# Fitting an antibody to a YdhG-like protein

The target is a YdhG-like domain-containing protein from Bacillota, possibly a single domain of it, and the binder is an antibody Fv.

Target: MKEKITYSSIDEYIAACTPEVQDVLQTLRKVIQESAPDAKEKISYQMPTFELHGNLVHFAAFKKHIGFYPAPSGIEAFQEEVKEYHKSKGTLQFPLDKPLPYDLISRIVKYRVASNIEKAEAKSKKKS

Starting design: VH: QITLKESGPTLVKPTQTLTLTCTFSGFSLSTFLMELSWIRQPPGKALEWLASIWYDDRKYNNPSLKSRLTVTKDTSKNQVVLTMTNMDPVDTATYYCARTGYTDDGYLGLDIWGQGTLVTVSS VL: DIQMTQSPSSLSTSVGDRVTITCRASQDIVFFLAWYQQKPGKAPKLLIYAANKLQSGVASRFSGSGSGTDFTFTISSLQPEDVATYFCQQDFDFSMTFGQGTKLEIK

Computed backbone of the complex, before any changes:
């Protein structure tokens, strides 16, 4: 008998992790919240997700790393600085045996905020 | 307007080398995360990925065929070339080129495909 | 390498029915999964990307769900023009793997 685990909130997701990972995820969550104060929390793909005029960023815990998904445009804008973490197409992987680069993460999130707002404003002007 | 078109021989004898060219327009293969891929489909069968070449010239081949495949690009001609050695009748298939690029919301997908070219391998 | 197991291999059902096709990855591919429709003699057409995002110009009766290793493609109400073969495809790392396809027919 297989059981499908579903999360309804970032709180539930984090609570299901080990205590050490919980601390990392709560710190990451706080950094994102401070960088995107108008973003709303949700779950997408069974992962913690922030949205602001659409999906902003996702993150998830894996056995040896944190996966961070700031969309390809968020990676493109910071190519040189994220090079060591860019281990798959639209994904940054932060090893759990090292401190996460929170200053870099904050700058990526702020870029994504500005990008989503700009796109949303452009759509409103076309409709006006 | 974005287009891809496969060109090359439609009939190849066993043991010969197949060379196919994908000519594209309307985008640059030098754009971040842009990828062009070769995919084939034997008549009535599943799609099979062959090889990909990326914006930064990294190349990836299907492991089951890796020693037979070479992919190169010429950005000045907007062309990607697939070379496949030692052709056999089981390699008879429609060969497609397709690109991976950003979708409208910034995610990736094989959003543009060529029309495909049928290559028959027979004596 | 990442193997994709698609089920069923063929399906015959009636217009208006709900159609469900599944795809299972041999390892966690997060959400890097796409669904394609292919009609005879034509190139595949992207329908769903990033597991659940509908490609521009694709009818809303098509949808995708899932993450990790288990993914589902759904046609909420089958139409005659939906007769085709459907493929899933992983794009997680720098390789690609397609499911073997599901041939969809109308009874």
């Amino acid at each position: 008998m297989k059981e499908k685990i579903t999360y309804s909130s970032i709180d539930e997701y984090i609570a299901a992790c080990t205590p050490e990972v919980q601390d990392v995820l709560q710190t990451l969550r706080k950094v994102i919240q401070e960088s995107a104060p108008d973003a709303k929390e949700k779950i997408s793909y069974q992962m913690p997700t922030f949205e602001l005029h659409g999906n902003l960023v996702h993150f998830a815990a894996f056995k040896k790393h944190i996966g961070f998904y700031p969309a390809p445009s968020g990676i493109e804008a910071f190519q040189e600085e994220v090079k060591e973490y860019h281990k798959s197409k639209g994904t940054l992987q932060f090893p759990l045996d090292k401190p996460l680069p929170y200053d870099l993460i904050s700058r990526i999130v702020k870029y994504r905020v500005a990008s989503n707002i700009e796109k949303a404003e452009a759509k409103s002007k076309k409709k006006s | 307007q974005i287009t891809l078109k496969e060109s090359g021989p439609t009939l190849v004898k066993p043991t010969q080398t197949l060379t196919l060219t994908c000519t594209f327009s309307g985008f640059s293969l030098s754009t971040f995360l842009m990828e062009l891929s070769w995919i084939r489909q034997p008549p009535g069968k599943a799609l099979e990925w062959l090889a990909s070449i990326w914006y930064d010239d990294r190349k990836y081949n299907n492991p089951s065929l890796k020693s037979r495949l070479t992919v190169t690009k010429d950005t000045s001609k907007n062309q990607v070339v697939l070379t496949m050695t030692n052709m056999d009748p089981v390699d008879t298939a429609t060969y497609y080129c397709a690109r991976t690029g950003y979708t409208d919301d910034g995610y990736l997908g094989l959003d543009i495909w060529g029309q495909g070219t049928l290559v028959t391998v027979s004596s | 390498d990442i193997q994709m197991t698609q089920s069923p291999s063929s399906l015959s059902t009636s217009v208006g029915d709900r159609v469900t096709i599944t795809c299972r990855a041999s390892q966690d591919i997060v959400f890097f999964l796409a669904w394609y429709q292919q009609k005879p003699g034509k190139a595949p057409k992207l329908l769903i990307y990033a597991a659940n995002k509908l490609q521009s110009g694709v009818a809303s009766r098509f949808s995708g769900s899932g993450s990790g290793t288990d993914f589902t493609f759904t046609i909420s109400s089958l139409q005659p023009e939906d007769v085709a073969t459907y493929f899933c495809q992983q794009d997680f790392d720098f390789s690609m793997t397609f499911g073997q396809g599901t041939k969809l027919e109308i009874k």

Every statement about binding here is inferred from predicted structures, with nothing measured. Antibody residues carry H: or L: for the heavy or light chain, target residues have no prefix, and numbering runs sequentially along each chain.

In the starting design, the light chain's first binding loop, CDR-L1, lays L:V30, L:F31 and L:F32 across a largely aromatic patch formed by Y45, M47, F62 and Y69. CDR-L2 and framework residue L:S67 hydrogen bond to Y45. The heavy chain covers the helical stretch from P72 to Q79. Both chains meet at K89, which forms salt bridges with H:E35 and L:D91.

Each step is compared with the parent sequence, the best design so far. Its mutations carry forward only if it ranks better.

## 1. What does L:F31G do?

In CDR-L1, L:F31 rests against Y45, M47 and Y69. Glycine removes its side chain.

Prediction: The design ranks far worse. Glycine makes no lasting contact, the antibody shifts, and CDR-H3 loses hydrogen bonds to E76 and H58. The ring probably anchors the light chain on this hydrophobic patch.

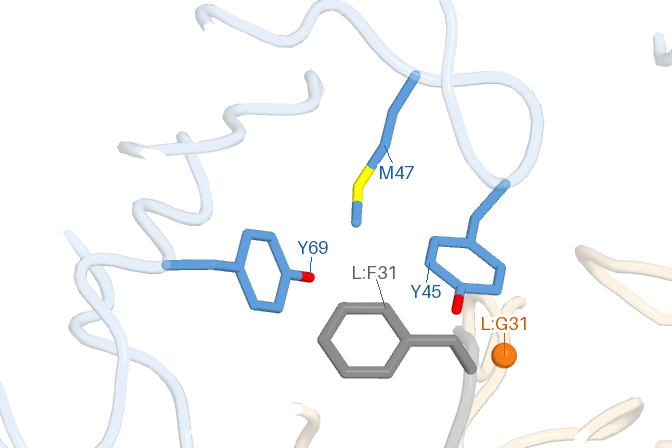
L:F31G beside Y45, M47 and Y69, with the old side chain gray, the new residue orange and the target's residues blue. These views use one predicted model apiece and draw its polar contacts as dashes; the text counts only contacts that most of the models share.

## 2. How does L:F94H fare?

L:F94, in CDR-L3, lies against S88 and K89. Histidine offers a smaller, more polar ring.

Prediction: The mutation is tolerated, without gain. Histidine only grazes K87, while H:D104 picks up hydrogen bonds to S73 and a salt bridge to K119. These may offset contacts lost here and at H:Y107 and H:L108.

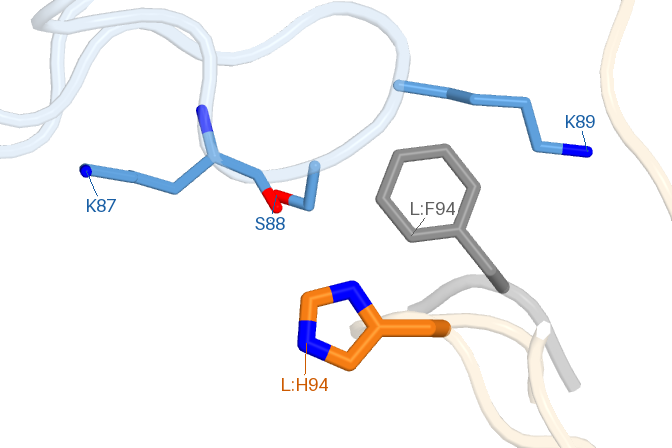
L:F94H with K87, S88 and K89.

## 3. What about L:F94Q?

The same ring beside S88 and K89 now becomes a flexible amide.

Prediction: The ranking hardly moves. Glutamine hydrogen bonds to the K87 backbone, and the antibody shifts, trading some heavy-chain contacts for others. This position appears not to need an aromatic ring.

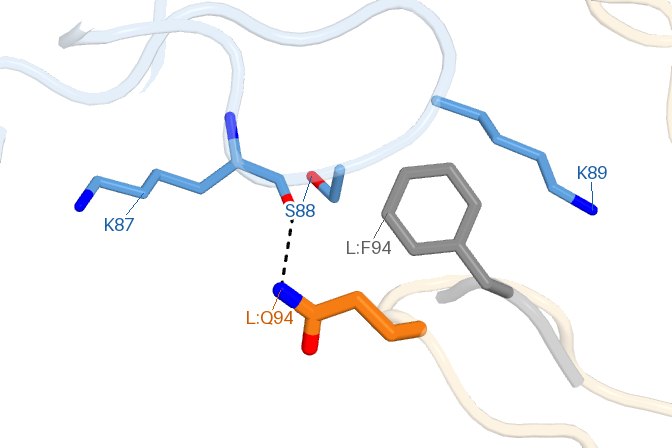
L:F94Q with K87, S88 and K89.

## 4. What follows from L:N52D?

L:N52, in CDR-L2, sits against Y45 and hydrogen bonds to it. Aspartate has a similar shape and a negative charge.

Prediction: This ranks level with the parent sequence. Aspartate preserves both interactions with Y45, which probably matters more here than charge, although some CDR-H3 contacts drop away.

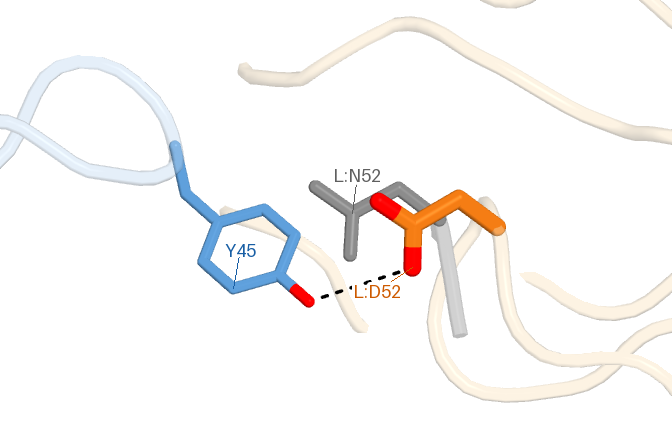
L:N52D next to Y45.

## 5. How does L:K53Y compare?

Neighbouring L:K53 only brushes Y45 and N55. Tyrosine replaces its charged chain with a ring and a hydroxyl.

Prediction: The design ranks better and becomes the parent sequence. Tyrosine hydrogen bonds to N55, while L:A51 loses contact with Y45. The new bond may help in this setting, though it need not be the cause of the gain.

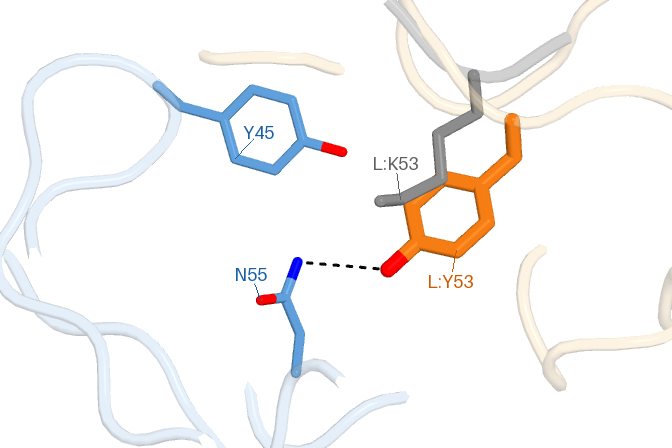
L:K53Y with Y45 and N55.

## 6. What happens with H:T100F?

H:T100, in CDR-H3, has no consistent contact with the target. Phenylalanine is much larger and more hydrophobic.

Prediction: The mutation is advantageous and joins the parent sequence. The ring reaches K89, whose long hydrocarbon stem suits an aromatic neighbour, as H:L108 and L:D91 give up their packing there. H:D104 also gains backbone hydrogen bonds with S73, suggesting that the loop as a whole settles more favorably.

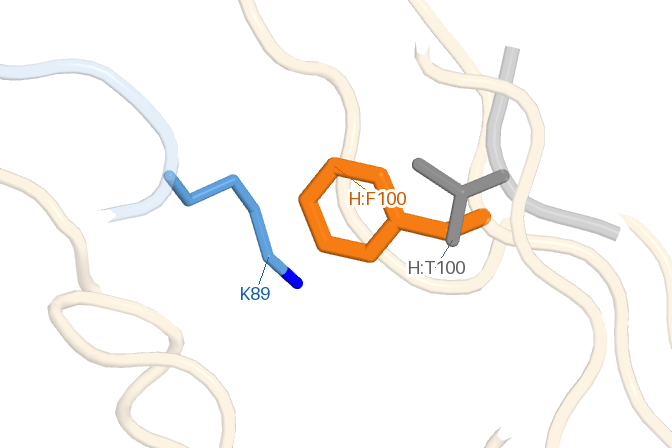
H:T100F beside K89.

## 7. What do H:F32Y, H:D105Q, H:Y107H and L:F32L do together?

In the parent sequence, H:F32 of CDR-H1 touches I75, E76 and Q79. In CDR-H3, H:D105 forms salt bridges with R112 and K119, and H:Y107 lies against P72, K89 and G90. L:F32 covers Y69 and G90.

Prediction: The combination is severely damaging. H:Y32 retains only E76 and H:H107 only K89. H:Q105 exchanges the salt bridges for a hydrogen bond to the N55 backbone, and L:L32 scarcely reaches T91. Lost aromatic packing is a plausible cause, but no single mutation can be blamed.

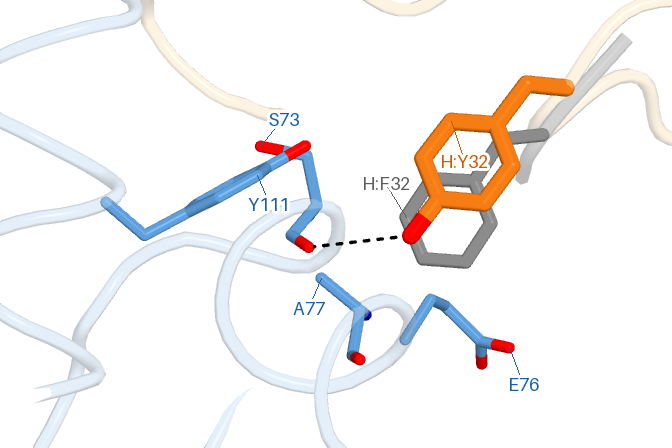
H:F32Y with S73, E76, A77 and Y111, the old binder overlaid on the new pose.

## 8. How does L:F32W fare?

L:F32, which contacts Y69 and G90, receives a larger ring system.

Prediction: It ranks far below the parent sequence. Tryptophan still meets G90, but both it and L:V30 lose Y69. The extra bulk probably keeps CDR-L1 from seating against that tyrosine.

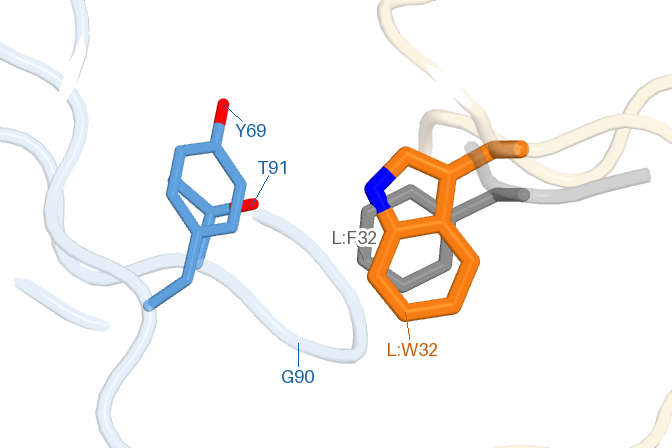
L:F32W with Y69, G90 and T91.

## 9. What does H:D104Y change?

In CDR-H3, H:D104 hydrogen bonds to S73 through its backbone. Its side chain pairs with K119 but also lies near the like-charged E76.

Prediction: The result is neutral. Tyrosine keeps the backbone bonds and leans on K119, while the salt bridges of both this position and H:D105 disappear. Relief from repulsion may balance the lost attraction.

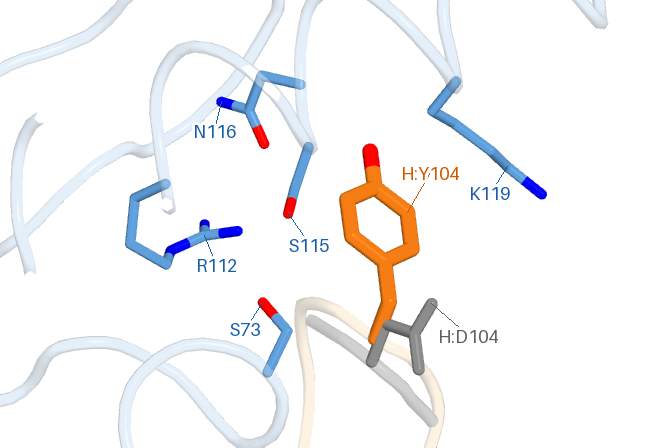
H:D104Y with S73, R112, S115, N116 and K119.

## 10. What is the effect of L:V30L?

L:V30 sits against M47 and Y69. Leucine adds a carbon and moves the branch point outward.

Prediction: This small mutation is highly damaging. Leucine keeps M47 but touches F62 instead of Y69. As in step 8, a larger side chain loses Y69, suggesting that shape matters here as well as hydrophobicity.

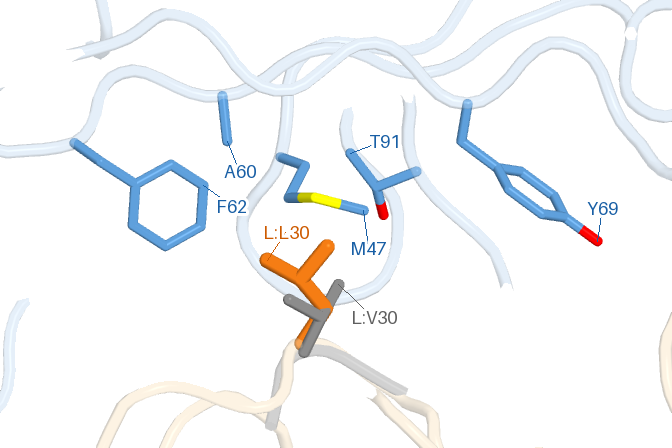
L:V30L among M47, A60, F62, Y69 and T91.

## 11. How does L:Y53S compare?

In the current parent sequence, L:Y53 only skims Y45 and N55. Serine keeps a hydroxyl and drops the ring.

Prediction: The swap is tolerated, though serine makes no stable contact. With the N55 hydrogen bond already absent, there may be little left to lose. Tyrosine stays.

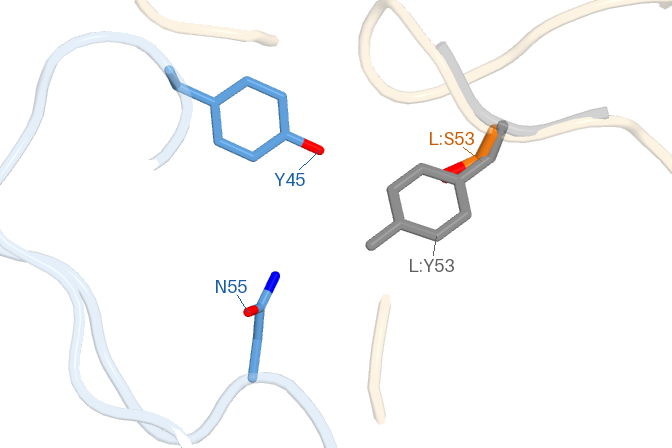
L:Y53S with Y45 and N55.

## 12. What does H:D104N do?

Asparagine removes the charge from H:D104, which bonds to S73 and lies near both K119 and E76.

Prediction: The design ranks about the same. The S73 contacts survive, while the K119 salt bridge and the E76 repulsion both go. Together with step 9, this suggests that the backbone does the main work here.

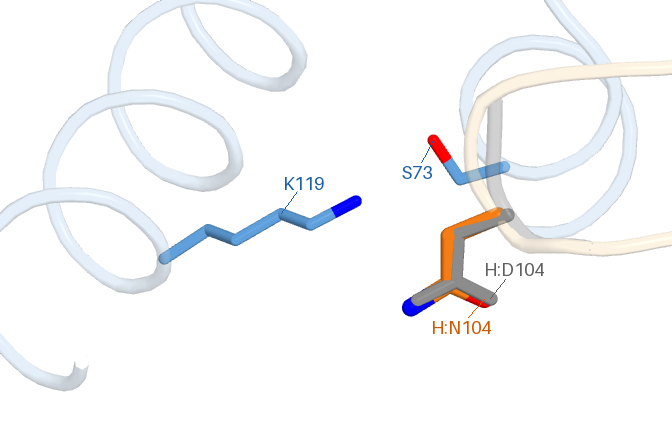
H:D104N with S73 and K119.

## 13. What comes of combining H:Y102K, H:D104Y, H:G106S and L:N52D?

In CDR-H3, H:Y102 rests on P72, H:G106 grazes it, and H:D104 engages S73 and K119, close to E76. L:N52 hydrogen bonds to Y45.

Prediction: The set ranks better, and all four mutations enter the parent sequence. The new residues keep much the same contacts with P72, S73 and Y45, although the salt bridges from H:D104 to K119 and H:D105 to R112 are lost. H:L33 and H:W54 now meet E76, and H:F32 trades I75 and Q79 for S73.

A less negative CDR-H3 may ease the heavy chain's approach to E76. However, H:D104Y and L:N52D were each neutral alone in earlier backgrounds, so the credit belongs to the group.

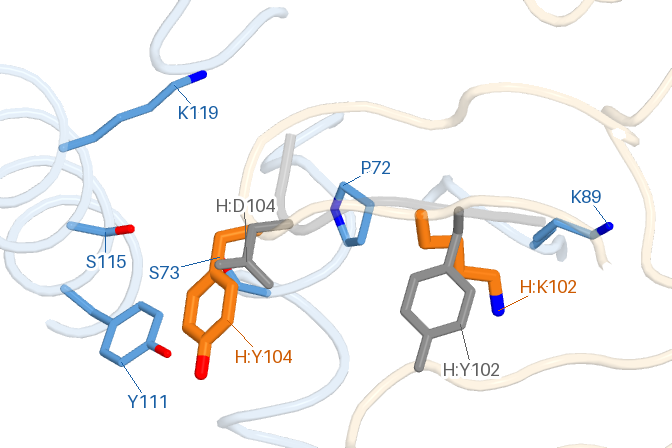
H:D104Y and H:Y102K with P72, S73, K89, Y111, S115 and K119.

## 14. How do H:D56N, H:Y104H, H:S106G and L:Y53K fare together?

H:D56, in CDR-H2, hydrogen bonds to Q79 near the like-charged E76. H:Y104 holds S73 through its backbone. H:S106 lightly touches P72, as L:Y53 does Y45 and N55.

Prediction: The ranking is essentially unchanged. H:N56 keeps the Q79 bond without the repulsion, H:H104 keeps S73, H:G106 brushes A71 and P72, and L:K53 hydrogen bonds to Y45. H:Y55 loses its bond to Q79, so small gains and losses may cancel.

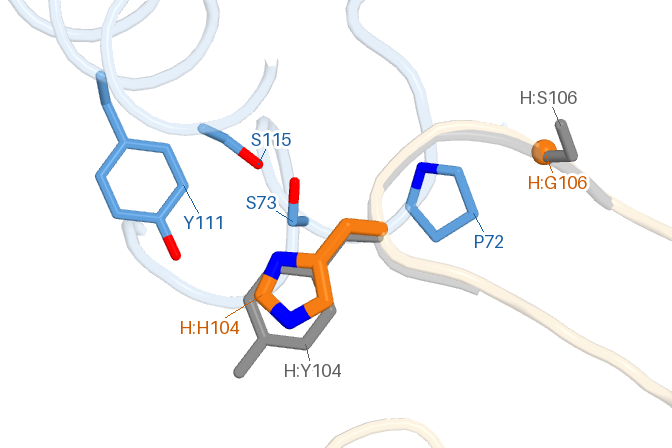
H:Y104H and H:S106G with P72, S73, Y111 and S115.

## 15. What happens with H:D105G?

H:D105 forms a salt bridge with K119. Glycine removes the charge and frees the backbone.

Prediction: The mutation is tolerated but brings no advantage. Glycine makes only glancing contact with A71, P72 and R112. The salt bridge seems to contribute little, as is common when water competes for the charges.

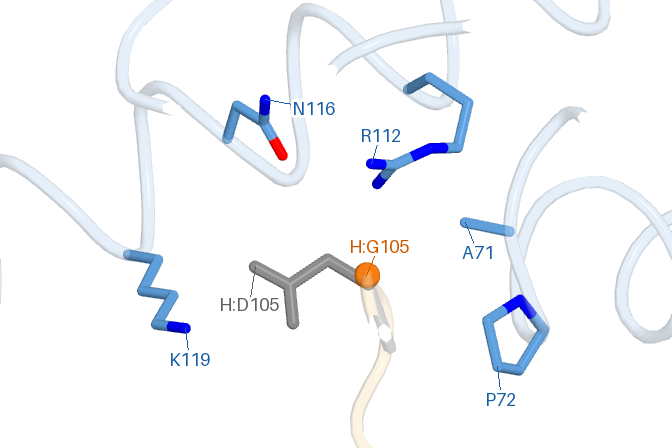
H:D105G with A71, P72, R112, N116 and K119.

## 16. What do H:W54F, H:R58Q, L:F31R and L:D93G do together?

In CDR-H2, H:W54 lies against E76 and K89, and H:R58 forms a salt bridge with E76. L:F31 contacts Y45, M47 and H58, while L:D93 of CDR-L3 just reaches S88 and K89.

Prediction: The design ranks far worse and docks differently. H:F54 meets P72 and K89, H:Q58 and L:G93 make only faint contacts, and L:R31 finds no steady partner. Losing the L:F31 ring echoes step 1, though the lost E76 contacts could also matter, and this step cannot separate the causes.

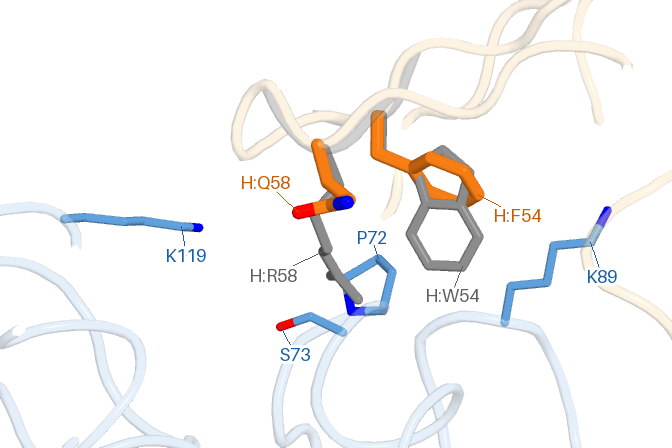
H:W54F and H:R58Q with P72, S73, K89 and K119, the old binder overlaid on the new pose.

## The best design

The design from step 13 is the best overall and ranks far better than the start, with a confidently predicted interface. It carries H:T100F, H:Y102K, H:D104Y, H:G106S, L:N52D and L:K53Y.

Final design: VH: QITLKESGPTLVKPTQTLTLTCTFSGFSLSTFLMELSWIRQPPGKALEWLASIWYDDRKYNNPSLKSRLTVTKDTSKNQVVLTMTNMDPVDTATYYCARFGKTYDSYLGLDIWGQGTLVTVSS VL: DIQMTQSPSSLSTSVGDRVTITCRASQDIVFFLAWYQQKPGKAPKLLIYAADYLQSGVASRFSGSGSGTDFTFTISSLQPEDVATYFCQQDFDFSMTFGQGTKLEIK

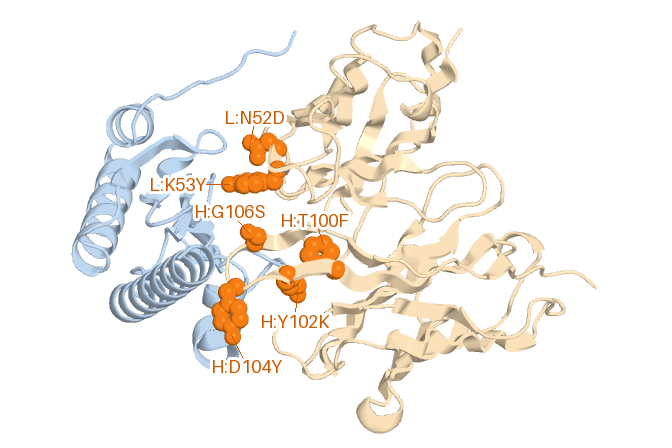
The whole final complex, with the target pale blue, the binder pale orange and the side chains that differ from the start as orange spheres.

## What this target wants from a binder

The predictions favor closely fitted hydrophobic side chains on Y45, M47 and Y69, supplied by L:V30, L:F31 and L:F32. Beside them, either asparagine or aspartate at L:52 can hydrogen bond to Y45.

Around K89, they favor aromatic neighbours and an acidic partner. H:F100 has the direct evidence, with H:W54, H:Y107 and H:E35 completing the modelled site. Along the helix, CDR-H3 covers P72 and bonds to S73 through the backbone of H:104, while CDR-H1 and CDR-H2 surround E76 with packing, a hydrogen bond from H:Y55 and a salt bridge from H:R58.

Positions H:104, H:105 and L:94 accept the single substitutions tried, and the salt bridges to R112 and K119 look dispensable. The changes to avoid, by these predictions, are removing the ring at L:31 and enlarging L:30 or L:32 at the expense of contact with Y69.